# Mutational analysis of an antibody Fv designed against a YARHG domain-containing protein

The target is a YARHG domain-containing protein from Candidatus Accumulibacter.

Target sequence: MPRPSFFFLASSALIPCVAAPAAPPAGSFGFDWLRPSSARCSVISETALKDFRSCEYHADGTFGLRDPAFACRRNEKSEYLVYESKAACVRNLETMKANAP

Starting Fv, numbered sequentially along each chain: VH: EVQLQQSGPDLVKPGASVKISCKTSGYSPIFAPIHWVKQSHGKSLEWIGGIYLRSGETSYNQKFKDKATMTVDKSSSTGYMELRSLTSEDSAVYYCTRKIFVEFVSGGFGYWGQGTLVTVSS VL: DIQMTQTTSSLSASLGDRVTITCSASQGIKKHLNWYQQKPDGTVKLLIYYASKLQSGVPSRFSGSGSGTDYSLTISNLEPEDIATYYCQQVYKNPYTFGGGTKLEIK

Predicted structure:
Amino acid sequence: MPRPSFFFLASSALIPCVAAPAAPPAGSFGFDWLRPSSARCSVISETALKDFRSCEYHADGTFGLRDPAFACRRNEKSEYLVYESKAACVRNLETMKANAP
Amino acid sequence: EVQLQQSGPDLVKPGASVKISCKTSGYSPIFAPIHWVKQSHGKSLEWIGGIYLRSGETSYNQKFKDKATMTVDKSSSTGYMELRSLTSEDSAVYYCTRKIFVEFVSGGFGYWGQGTLVTVSS
Amino acid sequence: DIQMTQTTSSLSASLGDRVTITCSASQGIKKHLNWYQQKPDGTVKLLIYYASKLQSGVPSRFSGSGSGTDYSLTISNLEPEDIATYYCQQVYKNPYTFGGGTKLEIK
């Protein structure tokens, strides 16, 4: 049974409130795809969440990677792909690294 | 549809520099690098290096690190390669290329620009 | 640097023949080996990646095999459009080196 961990991203809002930008929960796993040479999967802390300017959820994956992820921008030189499990984070990081120069 | 469109041919004098462009479109893994390849007339292909389109991080063939400088303009999805201190040894066709995207293994270079002929003559 | 050797620089064969082109690496490359076709006009096409995986749109008469240091490309029913130069390339270690090429001609 797929877990709808990011419930508010299901987004056919008959709820007439302003949709806050979705964010991953603390304890999710992510890597900085804009810093590919140093990227590693790490636990996303509450402090890290506060540093993200914005997050966008991609239920079908993004950037050609297929696992559901948040894309969370920190600044012009840093953006995280954040996954709900360590396994998903590692799988997508390994795919990115296999396509490195 | 993935497309890589390169700038036109250049005729240049020894000691000068040339800058080749590669405009990319339709390639979904935007994290992945643009690569550059040299082919001198009648010879094999040589990998020069690769540059990440979004971060600008580079990896060079050591042979070319003092000859070539790769850069990117992420707003236009365009890669550039500058060749400096040109000699007749630099006369070649230069290709930009990108890998096919596959999970878990490195894909081959499945997408190629049309090539840019650089001719160095006195 | 890993050297890639294609000892046969030119090969003549008849239409319908089974042709095998070989490529050897100076050290093991763990199947990180690609095959390319380059037509006389300079157009380069990926045929095979990861030693044996057929690229989309490439005819099934092309196949690749090998492991360790020794790899081959086979064309099982040579057709006129197969007149080209064939290159192997390792993508195991920087710099990603190519073989010297094997030019295929029809008798």

All structures and changes in binding described here are computational predictions, not experimental observations.

## 1. H:I30L

H:Ile30, in CDR-H1, becomes leucine (H: and L: mark the binder's heavy and light chains; unprefixed residues are the target's). The starting design cannot be placed reliably on the target, so none of its residues has assignable contacts. The mutation is predicted to be tolerated, without gain, and is not kept. H:Leu30 rests against Trp33 and Phe63, an aromatic surface that plausibly suits an aliphatic side chain.

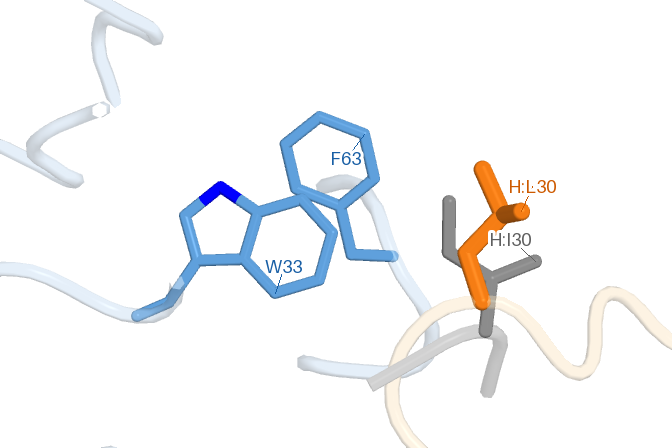
H:I30L beside Trp33 and Phe63, with the old side chain in gray, the new one in orange and target residues in blue. The close-ups each come from a single predicted structure, whose polar contacts are dashed; a bond that most other predictions lack is treated as absent in the text.

## 2. H:K99R and H:E103M

In CDR-H3, H:Lys99 becomes arginine and H:Glu103 becomes methionine, preserving a positive charge and removing a negative one. Computed binding goes down relative to the starting design, which is retained. The variant has no dependable pose, so contacts cannot explain the loss.

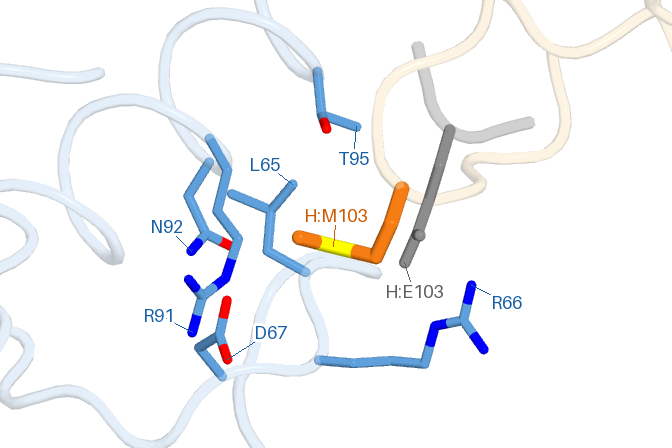
H:E103M with Leu65, Arg66, Arg91 and Thr95 of the target.

## 3. H:F31N and H:F104A

Two aromatic rings are removed, as H:Phe31 becomes asparagine and H:Phe104 alanine. Predicted affinity is about the same, and neither mutation is adopted. Placement remains uncertain, so the result says little about the value of either ring in a well-defined complex.

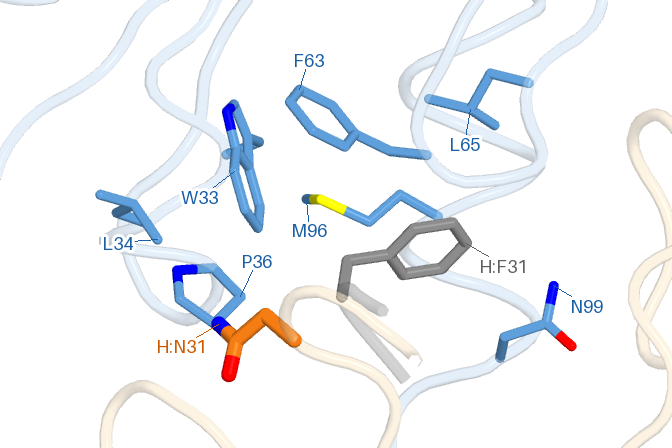
H:F31N with target residues including Trp33, Phe63, Leu65 and Met96.

## 4. H:S28V and H:Y52F

H:Ser28 in CDR-H1 becomes valine and H:Tyr52 in CDR-H2 becomes phenylalanine, each losing a hydroxyl group. The variant is expected to be a weaker binder than the starting design and is set aside. It yields no trustworthy contacts, and neither mutation can be singled out as the cause.

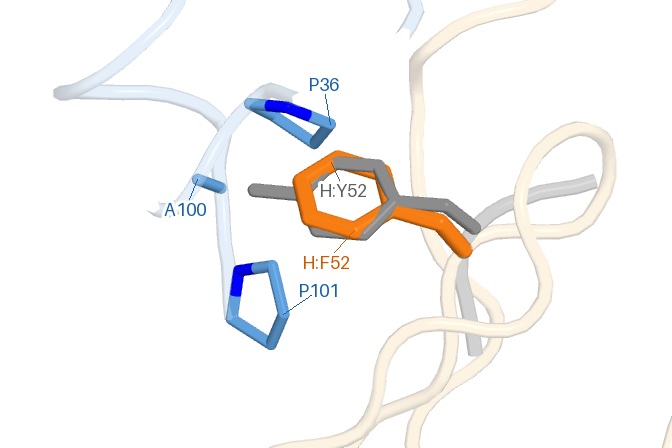
H:Y52F with Pro36, Ala100 and Pro101.

## 5. H:K99N

The long, charged H:Lys99 gives way to a short, neutral asparagine. Computed binding is essentially unchanged, and lysine stays. The complex is still poorly defined, which leaves the role of this position open.

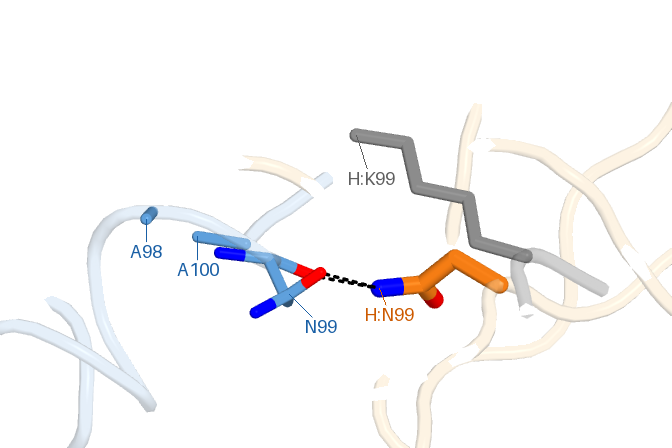
H:K99N with Ala98, Asn99 and Ala100.

## 6. H:F101M

H:Phe101 in CDR-H3 is replaced by methionine, which is also hydrophobic but more flexible. The exchange is predicted to be tolerated, though it produces no reliable binding mode. The starting sequence remains the best design so far.

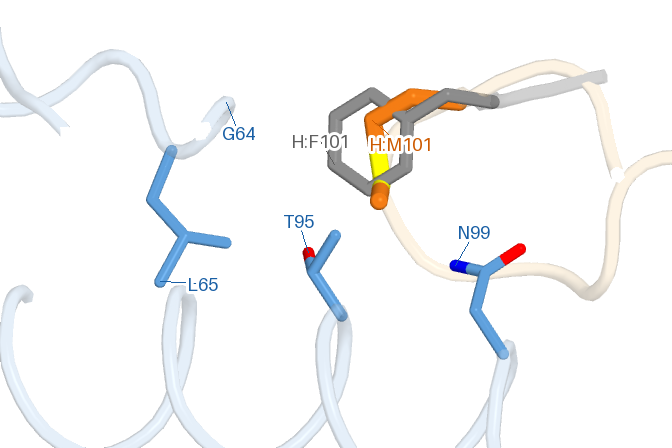
H:F101M with Gly64, Leu65, Thr95 and Asn99.

## 7. H:P33S and L:N94R

H:Pro33 in CDR-H1 becomes serine, and L:Asn94 in CDR-L3 becomes arginine; neither original residue has a known partner. Predicted affinity is higher, and both mutations are carried forward.

The Fv now adopts a credible pose, in which H:Ser33 lies against Pro101 and L:Arg94 hydrogen-bonds to the backbone of Ala100 and Pro101. These are the last two residues of the target sequence, and their backbone oxygens are natural partners for arginine's hydrogen-bond donors. Replacing proline may also relax CDR-H1, but this variant does not separate the two effects.

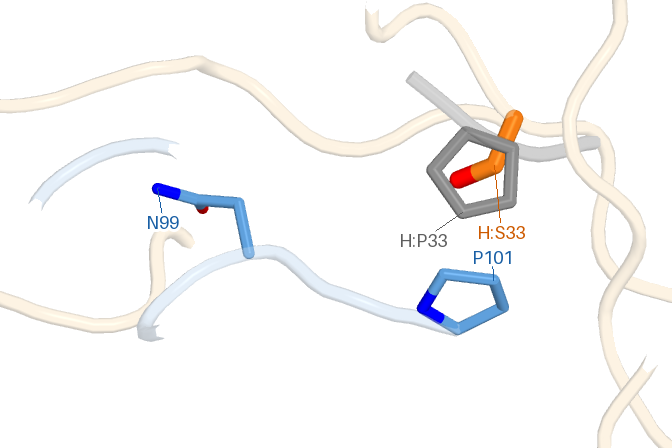
H:P33S near Asn99 and Pro101, with the old binder superposed on the new pose.

## 8. H:Y27F and H:Y52H

H:Tyr27, which only grazes Thr62 and Phe63, becomes phenylalanine, while H:Tyr52, which contacts Pro36, Ala100 and Pro101, becomes histidine. Computed binding stays level with the best design so far, and the pair is not kept.

H:Phe27 makes no persistent contact, H:His52 sits against Trp33 and Pro101, and H:Lys99 loses its hydrogen bond to the Ala100 backbone. A flat ring at H:52 may preserve enough packing, although the contacts do not show why the lost bond costs so little.

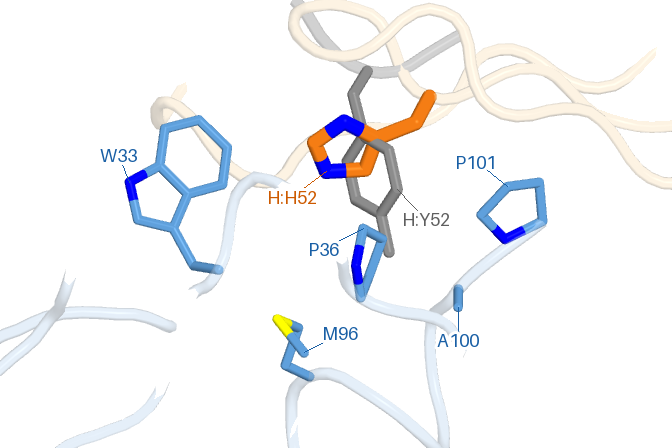
H:Y52H with Trp33, Pro36, Met96, Ala100 and Pro101.

## 9. H:K99M

In the best design so far, H:Lys99 lies along Asn99 and donates a hydrogen bond to the backbone of Ala100. Methionine offers similar length without the amino group. The mutation is predicted to be damaging and is discarded.

The pose becomes uncertain, suggesting that this binding mode favors a charged donor near the target's backbone. The indifference to asparagine in variant 5 is compatible with this, since that background had no settled pose to lose.

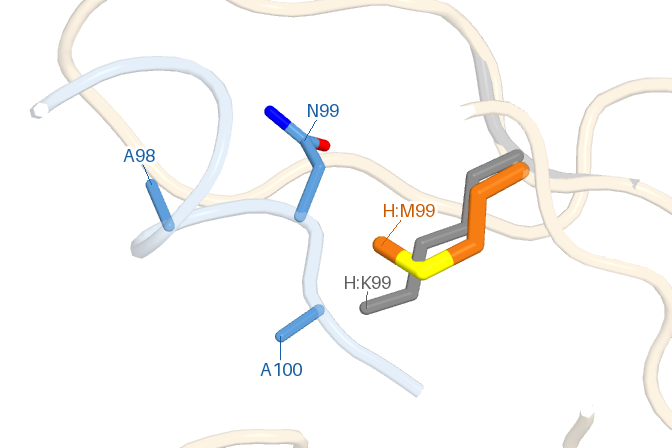
H:K99M near Ala98, Asn99 and Ala100, with the variant superposed on the earlier design's pose.

## 10. L:R94L

Leucine replaces L:Arg94, the residue hydrogen-bonded to the backbone of Ala100 and Pro101. Predicted affinity is lower, so arginine is retained. The Fv no longer docks convincingly, probably because a hydrocarbon side chain cannot supply those bonds. This single mutation supports a contribution from arginine in variant 7, without excluding one from H:Ser33.

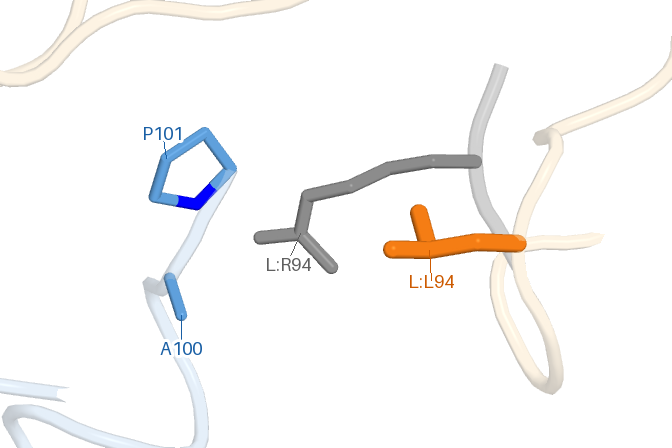
L:R94L with Ala100 and Pro101.

## 11. H:V105D

H:Val105 in CDR-H3, in marginal contact with Ala98 and Asn99, becomes aspartate. The variant is expected to bind about equally well, and valine stays.

The backbone of H:Asp105 hydrogen-bonds to Asn99. Elsewhere, H:Tyr27 bonds to the Gly64 backbone, H:Glu103 forms a salt bridge with Arg91, and L:Arg94 settles against Pro101. The cost of stripping water from polar groups may offset these additions.

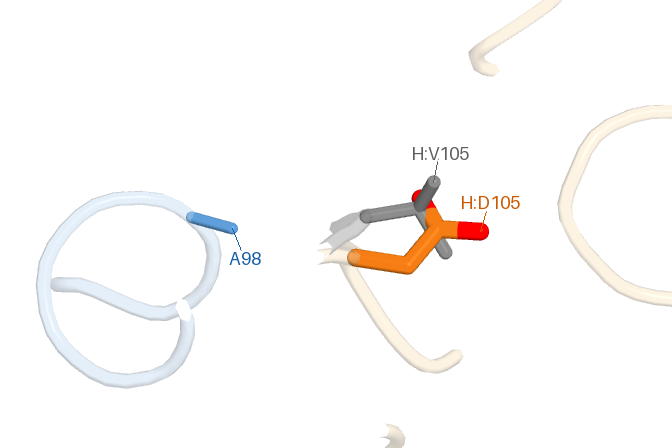
H:V105D beside Ala98.

## 12. H:G50M and H:Y52M

Methionine is introduced at two CDR-H2 positions: H:Gly50, which just reaches Pro101, and H:Tyr52, which covers Pro36, Ala100 and Pro101. Computed binding goes down sharply, and both mutations are dropped.

No reliable pose remains. A long side chain in place of glycine could crowd Pro101, and losing the ring at H:52 could remove its packing surface; either or both may be responsible.

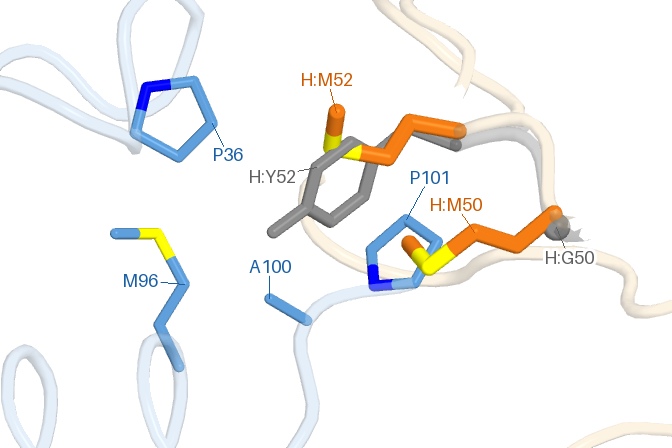
H:G50M and H:Y52M near Pro36, Met96, Ala100 and Pro101, with the variant superposed on the earlier design's pose.

## 13. H:S106F

H:Ser106 in CDR-H3, which hydrogen-bonds to the backbone of Ala98, becomes phenylalanine. A weaker binder is expected, and serine is kept. The variant cannot be positioned with confidence. Although the hydroxyl is gone, a likely difficulty is fitting a large ring so close to the target's backbone.

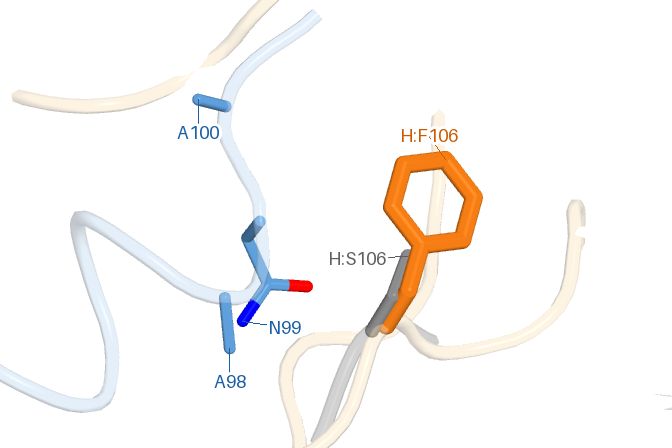
H:S106F with Ala98, Asn99 and Ala100.

## 14. H:H35V and H:Y52F

H:His35, which touches Pro101, becomes valine, and H:Tyr52, against Pro36, Ala100 and Pro101, becomes phenylalanine. The combination is predicted to be advantageous and becomes the best design so far.

Both new residues keep their predecessors' partners. H:Lys99 gains a hydrogen bond to the Ala98 backbone, while contacts of H:Phe31 with Phe63 and of H:Ser59 with Pro101 disappear. A less polar enclosure may suit the ring of Pro101, but neither mutation can be credited alone. H:Y52F also appeared in the unfavorable variant 4, with another partner mutation and no defined pose, so its effect may depend on context.

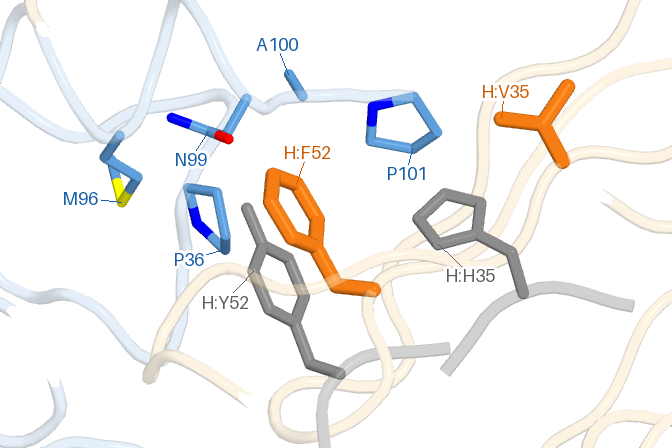
H:H35V and H:Y52F with Pro36, Met96, Asn99, Ala100 and Pro101.

## 15. H:P29F

H:Pro29 in CDR-H1, which only brushes Phe63, is changed to phenylalanine. Computed binding goes up, and the mutation is carried forward.

H:Phe29 contacts Leu65 and Asn99, while H:Phe101 loses its own contact with Asn99. The larger ring probably fills space between the target's Leu65 loop and its final helix that proline cannot reach. Greater backbone freedom may also contribute.

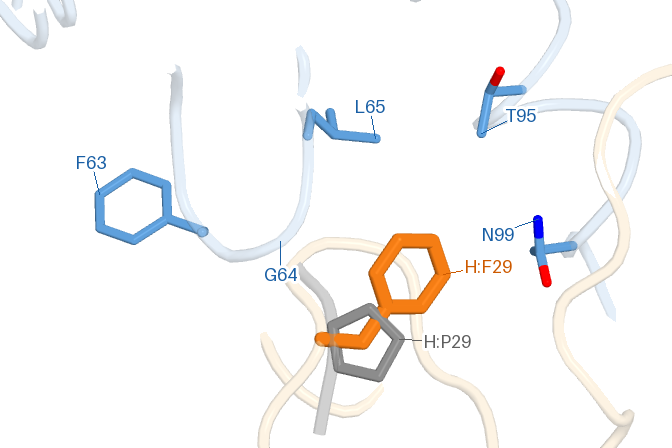
H:P29F with Phe63, Gly64, Leu65, Thr95 and Asn99.

## 16. H:S106P

Proline replaces H:Ser106, the hydrogen-bond partner of the Ala98 backbone. Predicted affinity hardly moves, and serine remains. H:Pro106 has no lasting contact with the target, so the bond appears dispensable in this background. Together with variant 13, this suggests that compactness matters more here than the hydroxyl.

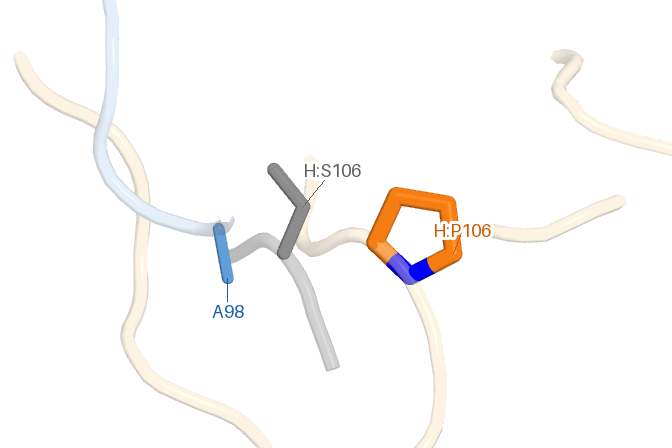
H:S106P beside Ala98.

## 17. H:I30L and H:I51Y

H:Ile30 becomes leucine and H:Ile51 becomes tyrosine. The former nestles against Trp33, Phe63 and Leu65 and shares a backbone-to-backbone hydrogen bond with Phe63; the latter scarcely meets Pro101. The pair is predicted to be severely damaging and is rejected.

The binding mode is no longer defined. Tyrosine may distort CDR-H2, and leucine was tolerated in variant 1. That comparison involved a different background, however, so H:I30L may share responsibility.

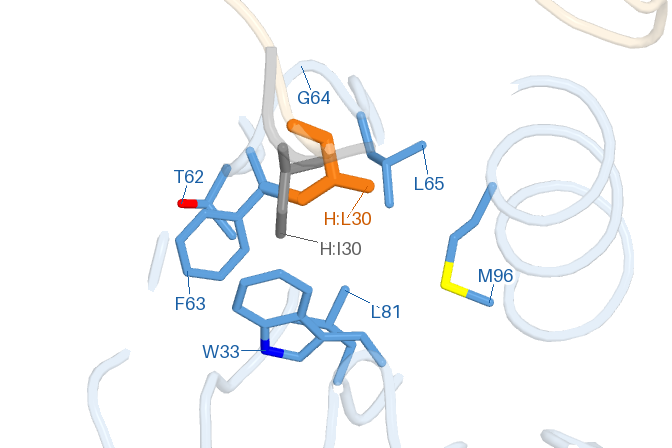
H:I30L with target residues including Trp33, Phe63, Leu65 and Leu81.

## 18. H:E57L

H:Glu57 in CDR-H2 contacts Pro36 and Ser37 and hydrogen-bonds to both the backbone and side chain of Ser37. It is replaced by leucine. The variant is expected to be a stronger binder, and the mutation is kept.

H:Leu57 rests on Leu34 and Pro36. In CDR-H1, H:Tyr27 gains a hydrogen bond to the Gly64 backbone, H:Phe29 reaches Gly64, and H:Ile30 trades Leu65 for Leu81. H:Phe52 loses Pro36, and H:Ser55 loses Leu34. Covering a nonpolar patch is plausibly worth more than hydrogen bonds that require partial desolvation of a carboxylate.

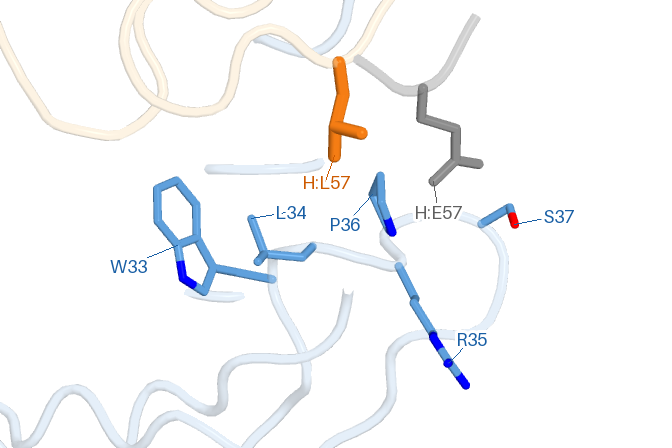
H:E57L with Trp33, Leu34, Arg35, Pro36 and Ser37.

## The final design and what the predictions favor

The best design overall is variant 18, which carries H:P29F, H:P33S, H:H35V, H:Y52F, H:E57L and L:N94R. Its predicted affinity is far higher than that of the starting design, and its interface is modelled with confidence.

Final sequence: VH: EVQLQQSGPDLVKPGASVKISCKTSGYSFIFASIVWVKQSHGKSLEWIGGIFLRSGLTSYNQKFKDKATMTVDKSSSTGYMELRSLTSEDSAVYYCTRKIFVEFVSGGFGYWGQGTLVTVSS VL: DIQMTQTTSSLSASLGDRVTITCSASQGIKKHLNWYQQKPDGTVKLLIYYASKLQSGVPSRFSGSGSGTDYSLTISNLEPEDIATYYCQQVYKRPYTFGGGTKLEIK

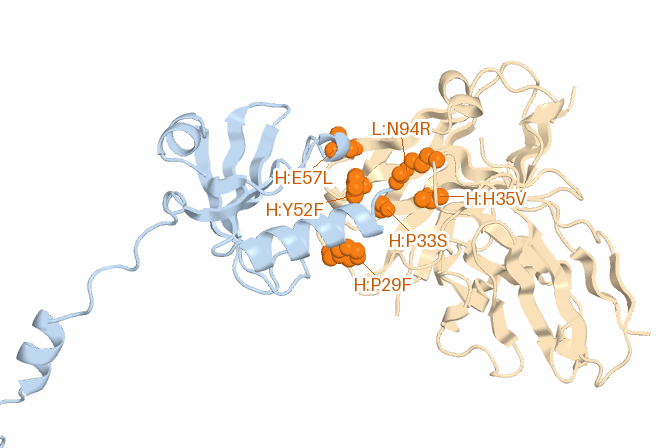
The final complex, with the target in pale blue, the binder in pale orange and side chains that differ from the start as orange spheres.

The predictions favor hydrophobic side chains across the target's nonpolar face. H:Phe29 covers Gly64, Leu65 and Asn99, H:Ile30 meets Trp33, Phe63 and Leu81, and H:Leu57 lies on Leu34 and Pro36. H:Phe31 sits among Phe31, Trp33, Leu65, Leu81, Asn92, Thr95 and Met96, and H:Phe101 touches Leu65 and Thr95, although neither ring is varied once the pose is established.

At the end of the target chain, they favor hydrogen-bond donors directed at the backbone from Ala98 to Pro101. The best-supported are the positively charged H:Lys99 and L:Arg94, joined by the small H:Ser33. Pro101 itself appears to suit nonpolar neighbors, here H:Val35 and a ring at H:52.

The predictions argue against hydrophobic replacements at H:99 and L:94 and against a bulky residue at H:106. On the weaker evidence of paired mutations, they also discourage enlarging H:50 or H:51. Extra polar contacts, such as those accompanying H:V105D, do not necessarily raise predicted affinity.